# Tuning a nanobody against a TfoX N-terminal domain protein

The starting design was a nanobody set against a mostly helical face of a TfoX N-terminal domain-containing protein from Asanoa. Every structure and binding outcome here was computed, and none was measured.

Target: MVRDEGLATQVRELVAGDPGVDERRMFGSLIFMVDGNMACGVRDDGLLVRVGKEATEAALAEPHVTPFEMGGGRRPGGWVVVGPAGLASEAALRDWVGRGVAYARTLPAK

Starting nanobody: QLQLQESGPGLVKPSETLSLTCTVSGGSVLEVLYSWGWIRQPPGKGLEWIGHIFYLGLTKYNPSLENRVTISVDTSKNQFSLKLSSVTAADTAVYYCARGRTLRSALEHRGQGTLVTVSS

Numbering is sequential along each chain and follows no antibody scheme. The nanobody's Val32 and Leu33, in CDR1, lay on the target helix running from Arg94 to Thr106. Its CDR2 covered the later turns with Phe54, Tyr55, Leu58 and Lys60. Its CDR3 residues Thr102, Leu103 and Arg104 bridged from that helix to target Leu14 and Ala16. This design was the first reference, the running best against which a trial was judged.

## Trial 1

Leucine 103 was changed to isoleucine. The leucine had rested against target Leu14, Val97 and Val101. By prediction, this variant should bind far less tightly than the reference. It found no reliable pose, so the reason is a guess: branching next to the backbone may fit this hydrophobic patch poorly.

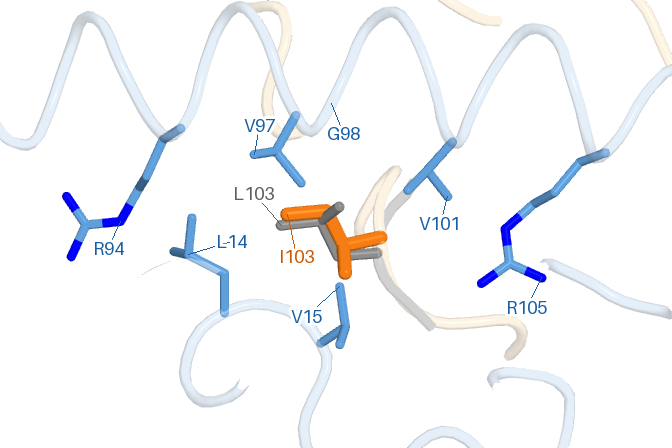
Leucine 103 (gray) to isoleucine (orange), with target residues including Leu14, Val97 and Val101 in blue. In every panel, a dashed line is a polar contact in that particular model; the text counts only contacts that most of the models share.

## Trial 2

Phenylalanine 54, which lay across target Ala102, Arg105 and Thr106, became glutamine. With glutamine introduced, the computed verdict was severe impairment. The model could not place the nanobody with confidence. A flexible amide is probably a poor replacement for a broad nonpolar ring here.

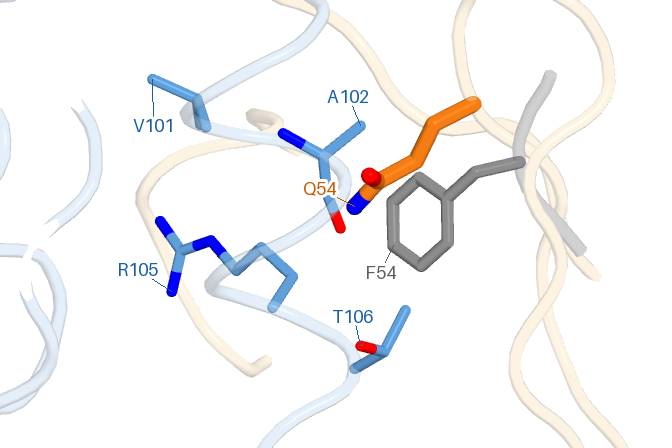
Phenylalanine 54 to glutamine, beside target Ala102, Arg105 and Thr106.

## Trial 3

This trial combined leucine 56 to phenylalanine, arginine 104 to glutamate and serine 105 to histidine. The arginine had hydrogen-bonded to the target backbone at Leu14 and Ala16. The leucine had grazed target Ala55, and the serine target Asp18 and Arg105.

With all three, the nanobody was expected to bind less tightly. No dependable pose emerged. Glutamate cannot donate hydrogen bonds to backbone carbonyls, which makes it a suspect, but its effect was not isolated.

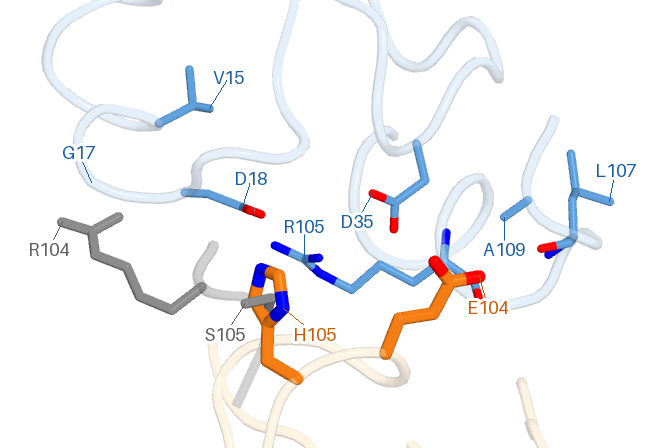
Arginine 104 to glutamate and serine 105 to histidine, laid onto the reference pose near target Asp18 and Arg105.

## Trial 4

Arginine 101, which had no lasting contact with the target, became leucine. All told, the variant was predicted to bind more strongly, and it became the reference. The leucine made no lasting contact either, so the contacts do not explain the gain.

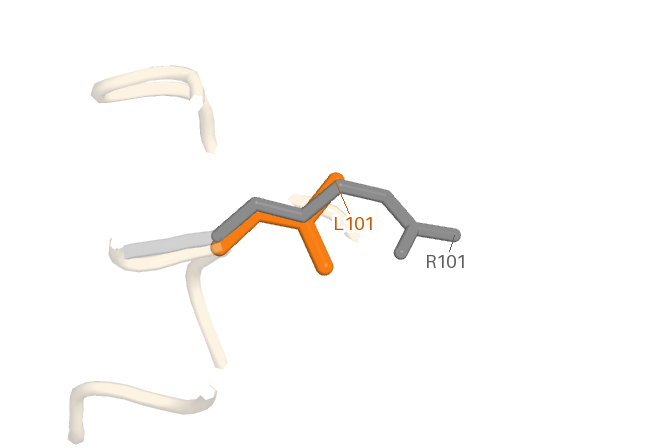
Arginine 101 to leucine, with no target residue near enough to draw.

## Trial 5

Threonine 102 was changed to valine. It had sat against target Gly98, Val101 and Ala102, its backbone hydrogen-bonded to target Arg105. The variant was predicted to gain a great deal of affinity and became the reference.

Valine kept the same contacts. The two side chains are nearly identical in shape, so the likely benefit was having a methyl instead of a hydroxyl on a nonpolar stretch of helix.

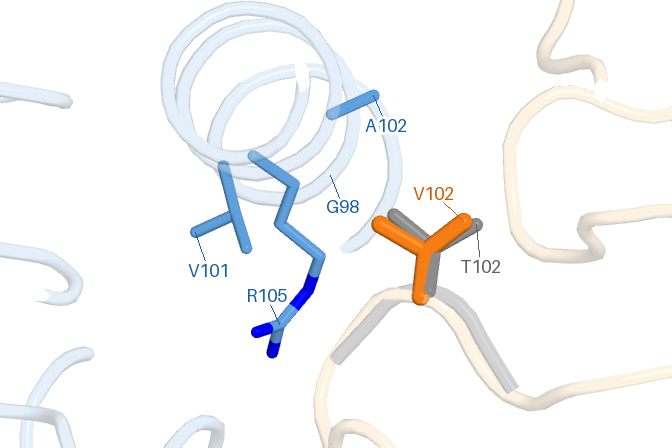
Threonine 102 to valine, against target Gly98, Val101, Ala102 and Arg105.

## Trial 6

The substitutions were valine 32 to lysine, lysine 60 to phenylalanine and leucine 103 to tryptophan. The valine had touched target Gly98 and Arg99, while the original lysine met target Thr106 and hydrogen-bonded to the Leu107 backbone. The leucine by now contacted target Leu14, Arg94, Val97, Gly98 and Val101.

As modelled, this variant should bind far less tightly than the reference. Its placement was uncertain. Tryptophan's bulk, a positive charge near target Arg99 or the loss of the lysine's hydrogen bond could each have contributed.

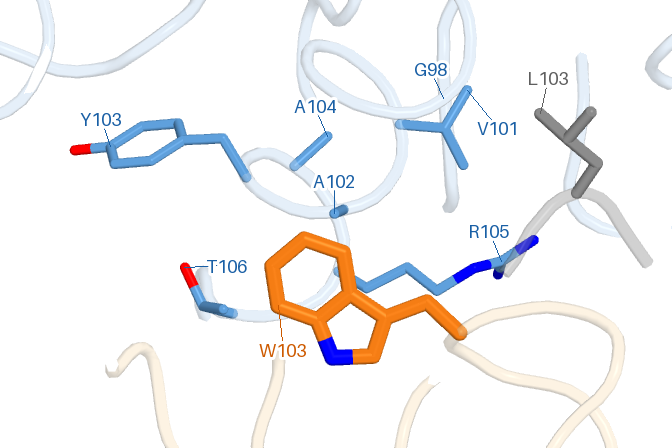
Leucine 103 to tryptophan, laid onto the reference pose near target Gly98, Val101 and Ala102.

## Trial 7

Valine 102 went to glutamate, leucine 103 to methionine and serine 105 to glutamate. The first two had covered the nonpolar surface around target Gly98 and Val101, and the serine now hydrogen-bonded to target Arg105.

Once these were introduced, the predicted verdict was a large impairment, with no convincing pose. Burying a carboxylate where valine had suited so well seems costly, although the other substitutions may share the blame.

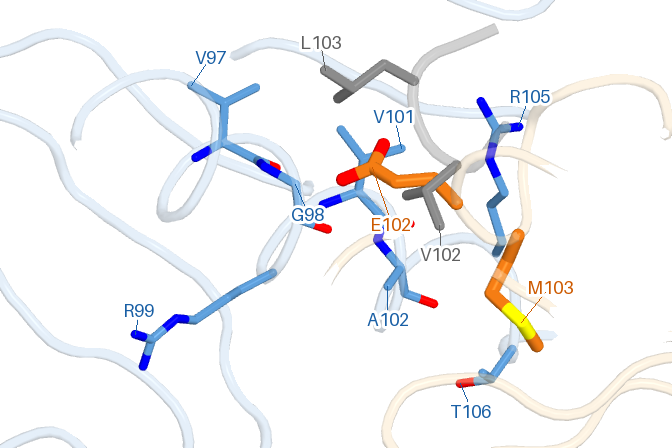
Leucine 103 to methionine and valine 102 to glutamate, laid onto the reference pose by target Gly98, Val101 and Ala102.

## Trial 8

Serine 105 became glycine, alanine 106 arginine and glutamate 108 aspartate. Only the serine had engaged the target consistently, through its hydrogen bond to Arg105. With these substitutions, the nanobody was expected to bind more tightly, and all three entered the reference.

The glycine merely brushed target Asp18 and Arg105, and the other two formed no stable contact. The nanobody's Arg104, however, gained a hydrogen bond to the target backbone at Glu13 and recovered one at Leu14. Perhaps the loop settled more comfortably, but no single substitution can be credited.

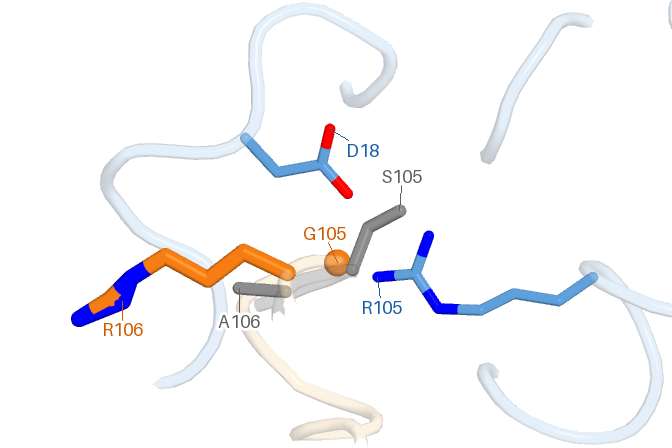
Serine 105 to glycine and alanine 106 to arginine, with target Asp18 and Arg105.

## Trial 9

Leucine 56, in glancing contact with target Ala55, was changed to phenylalanine on its own. Overall, the variant was computed to bind more weakly. The ring actually made fuller contact with that alanine, so the contacts leave the loss unexplained.

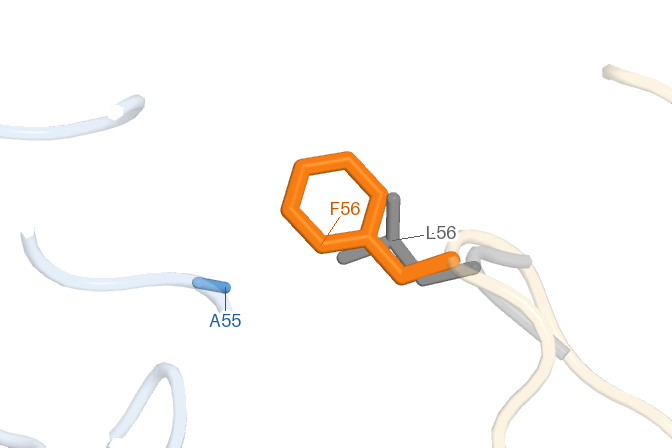
Leucine 56 to phenylalanine, next to target Ala55.

## Trial 10

Phenylalanine 54 went to tyrosine, valine 102 back to threonine and leucine 107 to phenylalanine. The first two had shared target Ala102 and Arg105 as neighbours, while the leucine had no regular partner.

The variant was predicted to lose a great deal of affinity and could not be placed reliably. Restoring threonine probably undid the gain of trial 5, so the tyrosine and the new phenylalanine cannot be judged separately.

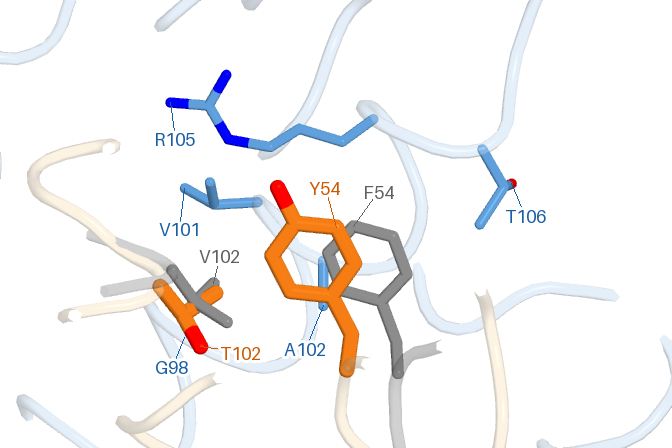
Valine 102 to threonine and phenylalanine 54 to tyrosine, with target Gly98, Ala102 and Thr106.

## Trial 11

Phenylalanine 54, still spanning target Ala102, Arg105 and Thr106, became leucine. By prediction, this variant should bind much less tightly than the reference. Leucine reached only the alanine, and the nanobody's Arg104 lost its hydrogen bond to target Leu14. Taken with the glutamine result, this suggests that the site needs the ring's breadth as well as its hydrophobicity.

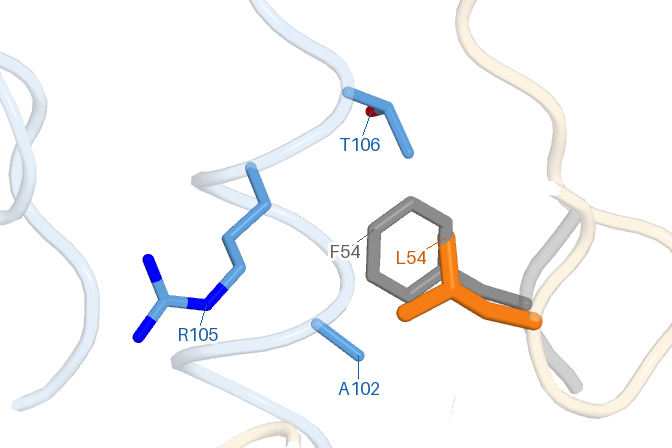
Phenylalanine 54 to leucine, beside target Ala102, Arg105 and Thr106.

## Trial 12

Valine 32 to lysine and lysine 60 to phenylalanine returned, now with arginine 104 to tyrosine. The valine had met target Gly98 and Arg99, and the original lysine target Thr106 and Leu107. The arginine had bonded to the target backbone at Glu13, Leu14 and Ala16.

With these introduced, the computed verdict was heavy impairment, and the pose was unresolved. Tyrosine presumably could not reproduce arginine's spread of hydrogen bonds, though the pair shared with trial 6 may have been enough to cause the loss.

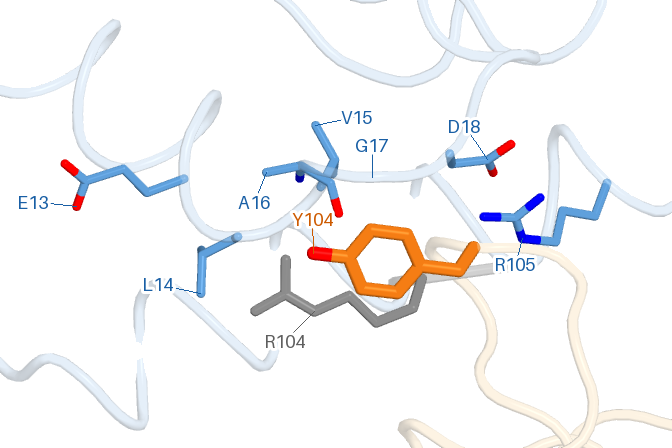
Arginine 104 to tyrosine, laid onto the reference pose near target Glu13, Leu14 and Ala16.

## Trial 13

Lysine 60 became asparagine, leucine 103 phenylalanine and arginine 104 asparagine. The lysine and arginine had held separate stretches of target backbone, and the leucine had occupied the patch around target Leu14 and Val97. With this set, the nanobody was expected to bind far less tightly.

Its Asn60 still touched target Thr106 but bonded to the backbone of Arg105 instead of Leu107. Its Phe103 kept the leucine's partners, adding target Val15 and a backbone hydrogen bond to target Arg105. Its Asn104 simply rested on target Gly17. Losing the arginine's hydrogen bonds may have outweighed any added contact.

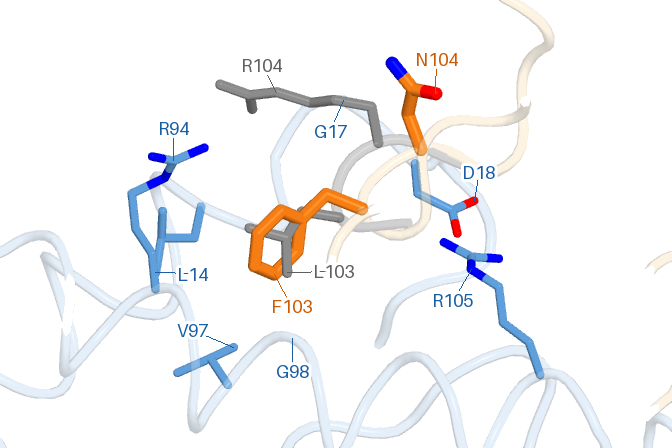
Leucine 103 to phenylalanine and arginine 104 to asparagine, with target Leu14, Gly17 and Val97.

## Trial 14

Leucine 103, lodged between target Leu14 and the helix from Arg94 to Val101, was shortened to valine. All told, the variant was modelled as binding much more weakly.

The valine side chain met only target Val15, though its backbone bonded to target Arg105. The neighbouring Arg104 of the nanobody lost its bonds to target Glu13 and Leu14. Like isoleucine, valine branches early, and it may have shifted the loop while leaving the patch unfilled.

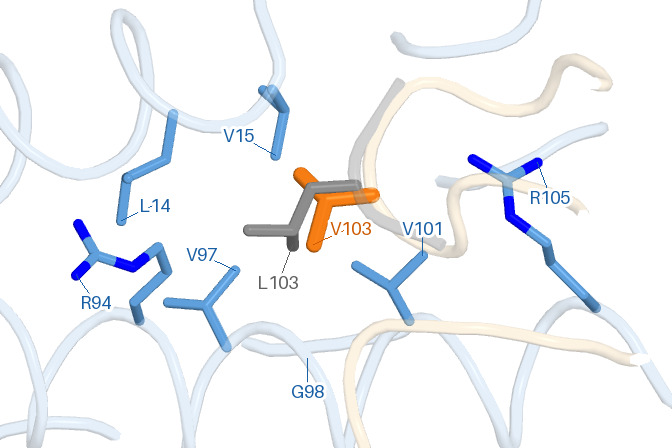
Leucine 103 to valine, among target Leu14, Val15, Val97 and Val101.

## Trial 15

Leucine 103, on that same largely hydrophobic patch, was changed to glutamine. The variant was predicted to lose affinity sharply, and no trustworthy pose was found. Glutamine has the reach, but its amide probably pays too much for leaving water.

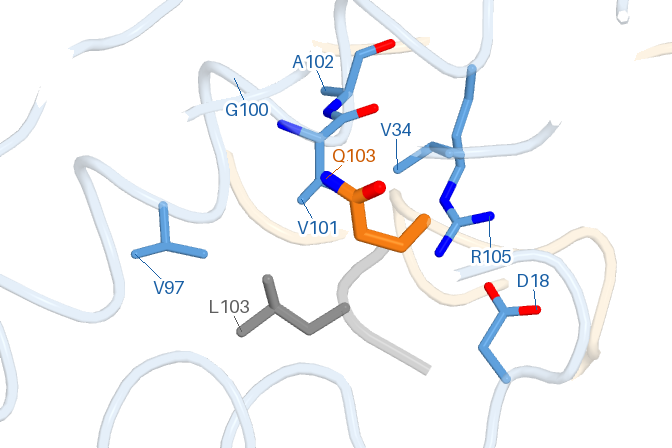
Leucine 103 to glutamine, laid onto the reference pose near target Val97, Val101 and Arg105.

## Trial 16

Threonine 59 went to glutamine, lysine 60 to threonine and glycine 105 to tyrosine. The lysine had contacted target Thr106 and bonded to the Leu107 backbone. The original threonine had skimmed target Thr106, and the glycine target Asp18 and Arg105. As computed, this variant should bind far less tightly than the reference.

The nanobody's Gln59 and Thr60 made only faint contacts, without the lysine's hydrogen bond. Its Tyr105 leaned on target Arg105, while its Arg104 let go of target Glu13 and Leu14. Threonine was probably too short, and tyrosine may have disturbed CDR3.

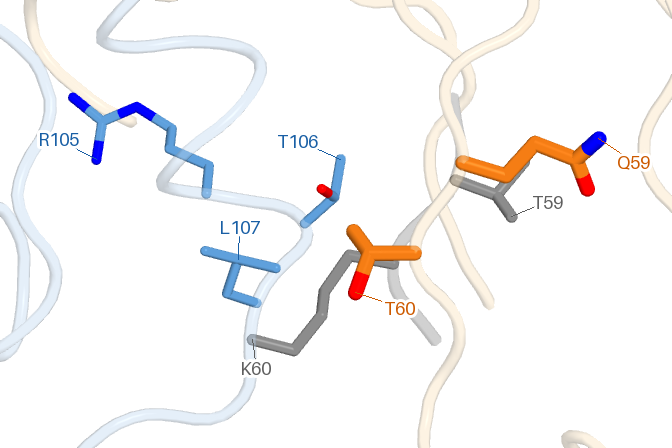
Lysine 60 to threonine and threonine 59 to glutamine, by target Arg105, Thr106 and Leu107.

## Trial 17

Tyrosine 55 became glutamine, and arginine 104 and glycine 105 both became tryptophan. The tyrosine had covered target Arg99 and Ala102, the arginine had bonded to the backbone around target Leu14, and the glycine had lightly touched target Asp18 and Arg105.

With these in place, the predicted verdict was severe impairment. The model settled on no clear arrangement. Adjacent tryptophans may have crowded the loop, but removing the tyrosine or arginine could matter as much.

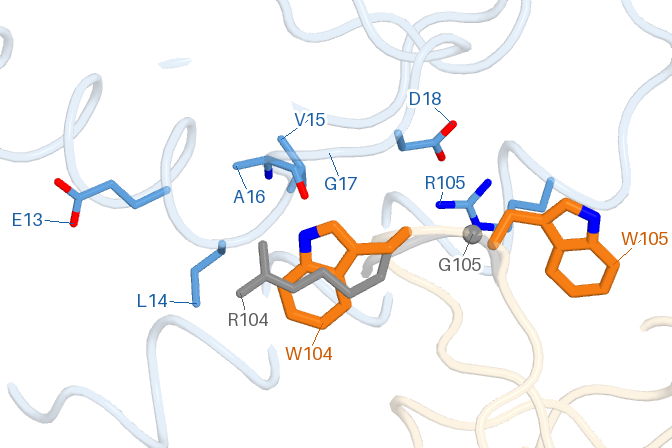
Arginine 104 and glycine 105 to tryptophan, laid onto the reference pose near target Glu13, Leu14, Ala16 and Asp18.

## The best design and what this target wants

The best design came from trial 8. It carried arginine 101 to leucine, threonine 102 to valine, serine 105 to glycine, alanine 106 to arginine and glutamate 108 to aspartate. It was predicted to bind far better than the start, with a confidently modelled interface.

Final nanobody: QLQLQESGPGLVKPSETLSLTCTVSGGSVLEVLYSWGWIRQPPGKGLEWIGHIFYLGLTKYNPSLENRVTISVDTSKNQFSLKLSSVTAADTAVYYCARGLVLRGRLDHRGQGTLVTVSS

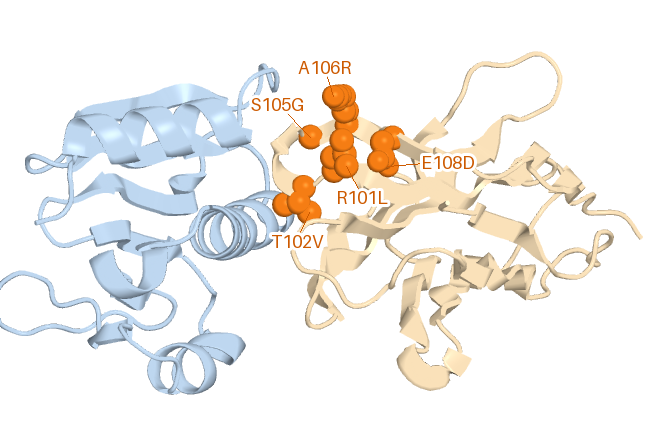
The final complex, with the target pale blue, the nanobody pale orange and side chains that differ from the start as orange spheres.

The predictions favor a closely fitted nonpolar centre on the target helix: on the nanobody, a small hydrophobic valine at 102, leucine at 103 and a phenylalanine ring at 54. Around it they favor long hydrogen-bond donors that reach the target backbone, Lys60 and Arg104, although these were only replaced in combination. The nanobody's Val32, Leu33, Tyr55 and Leu58 complete the footprint. Leucine at 101 and the trio of Gly105, Arg106 and Asp108 were also favored, despite little direct contact.

The predictions argue against polar side chains in the centre, early branching at nanobody position 103, a smaller side chain at 54 and phenylalanine at 56. Every combination that put an aromatic residue at its positions 103 to 105 also fared worse, even where the ring added contact.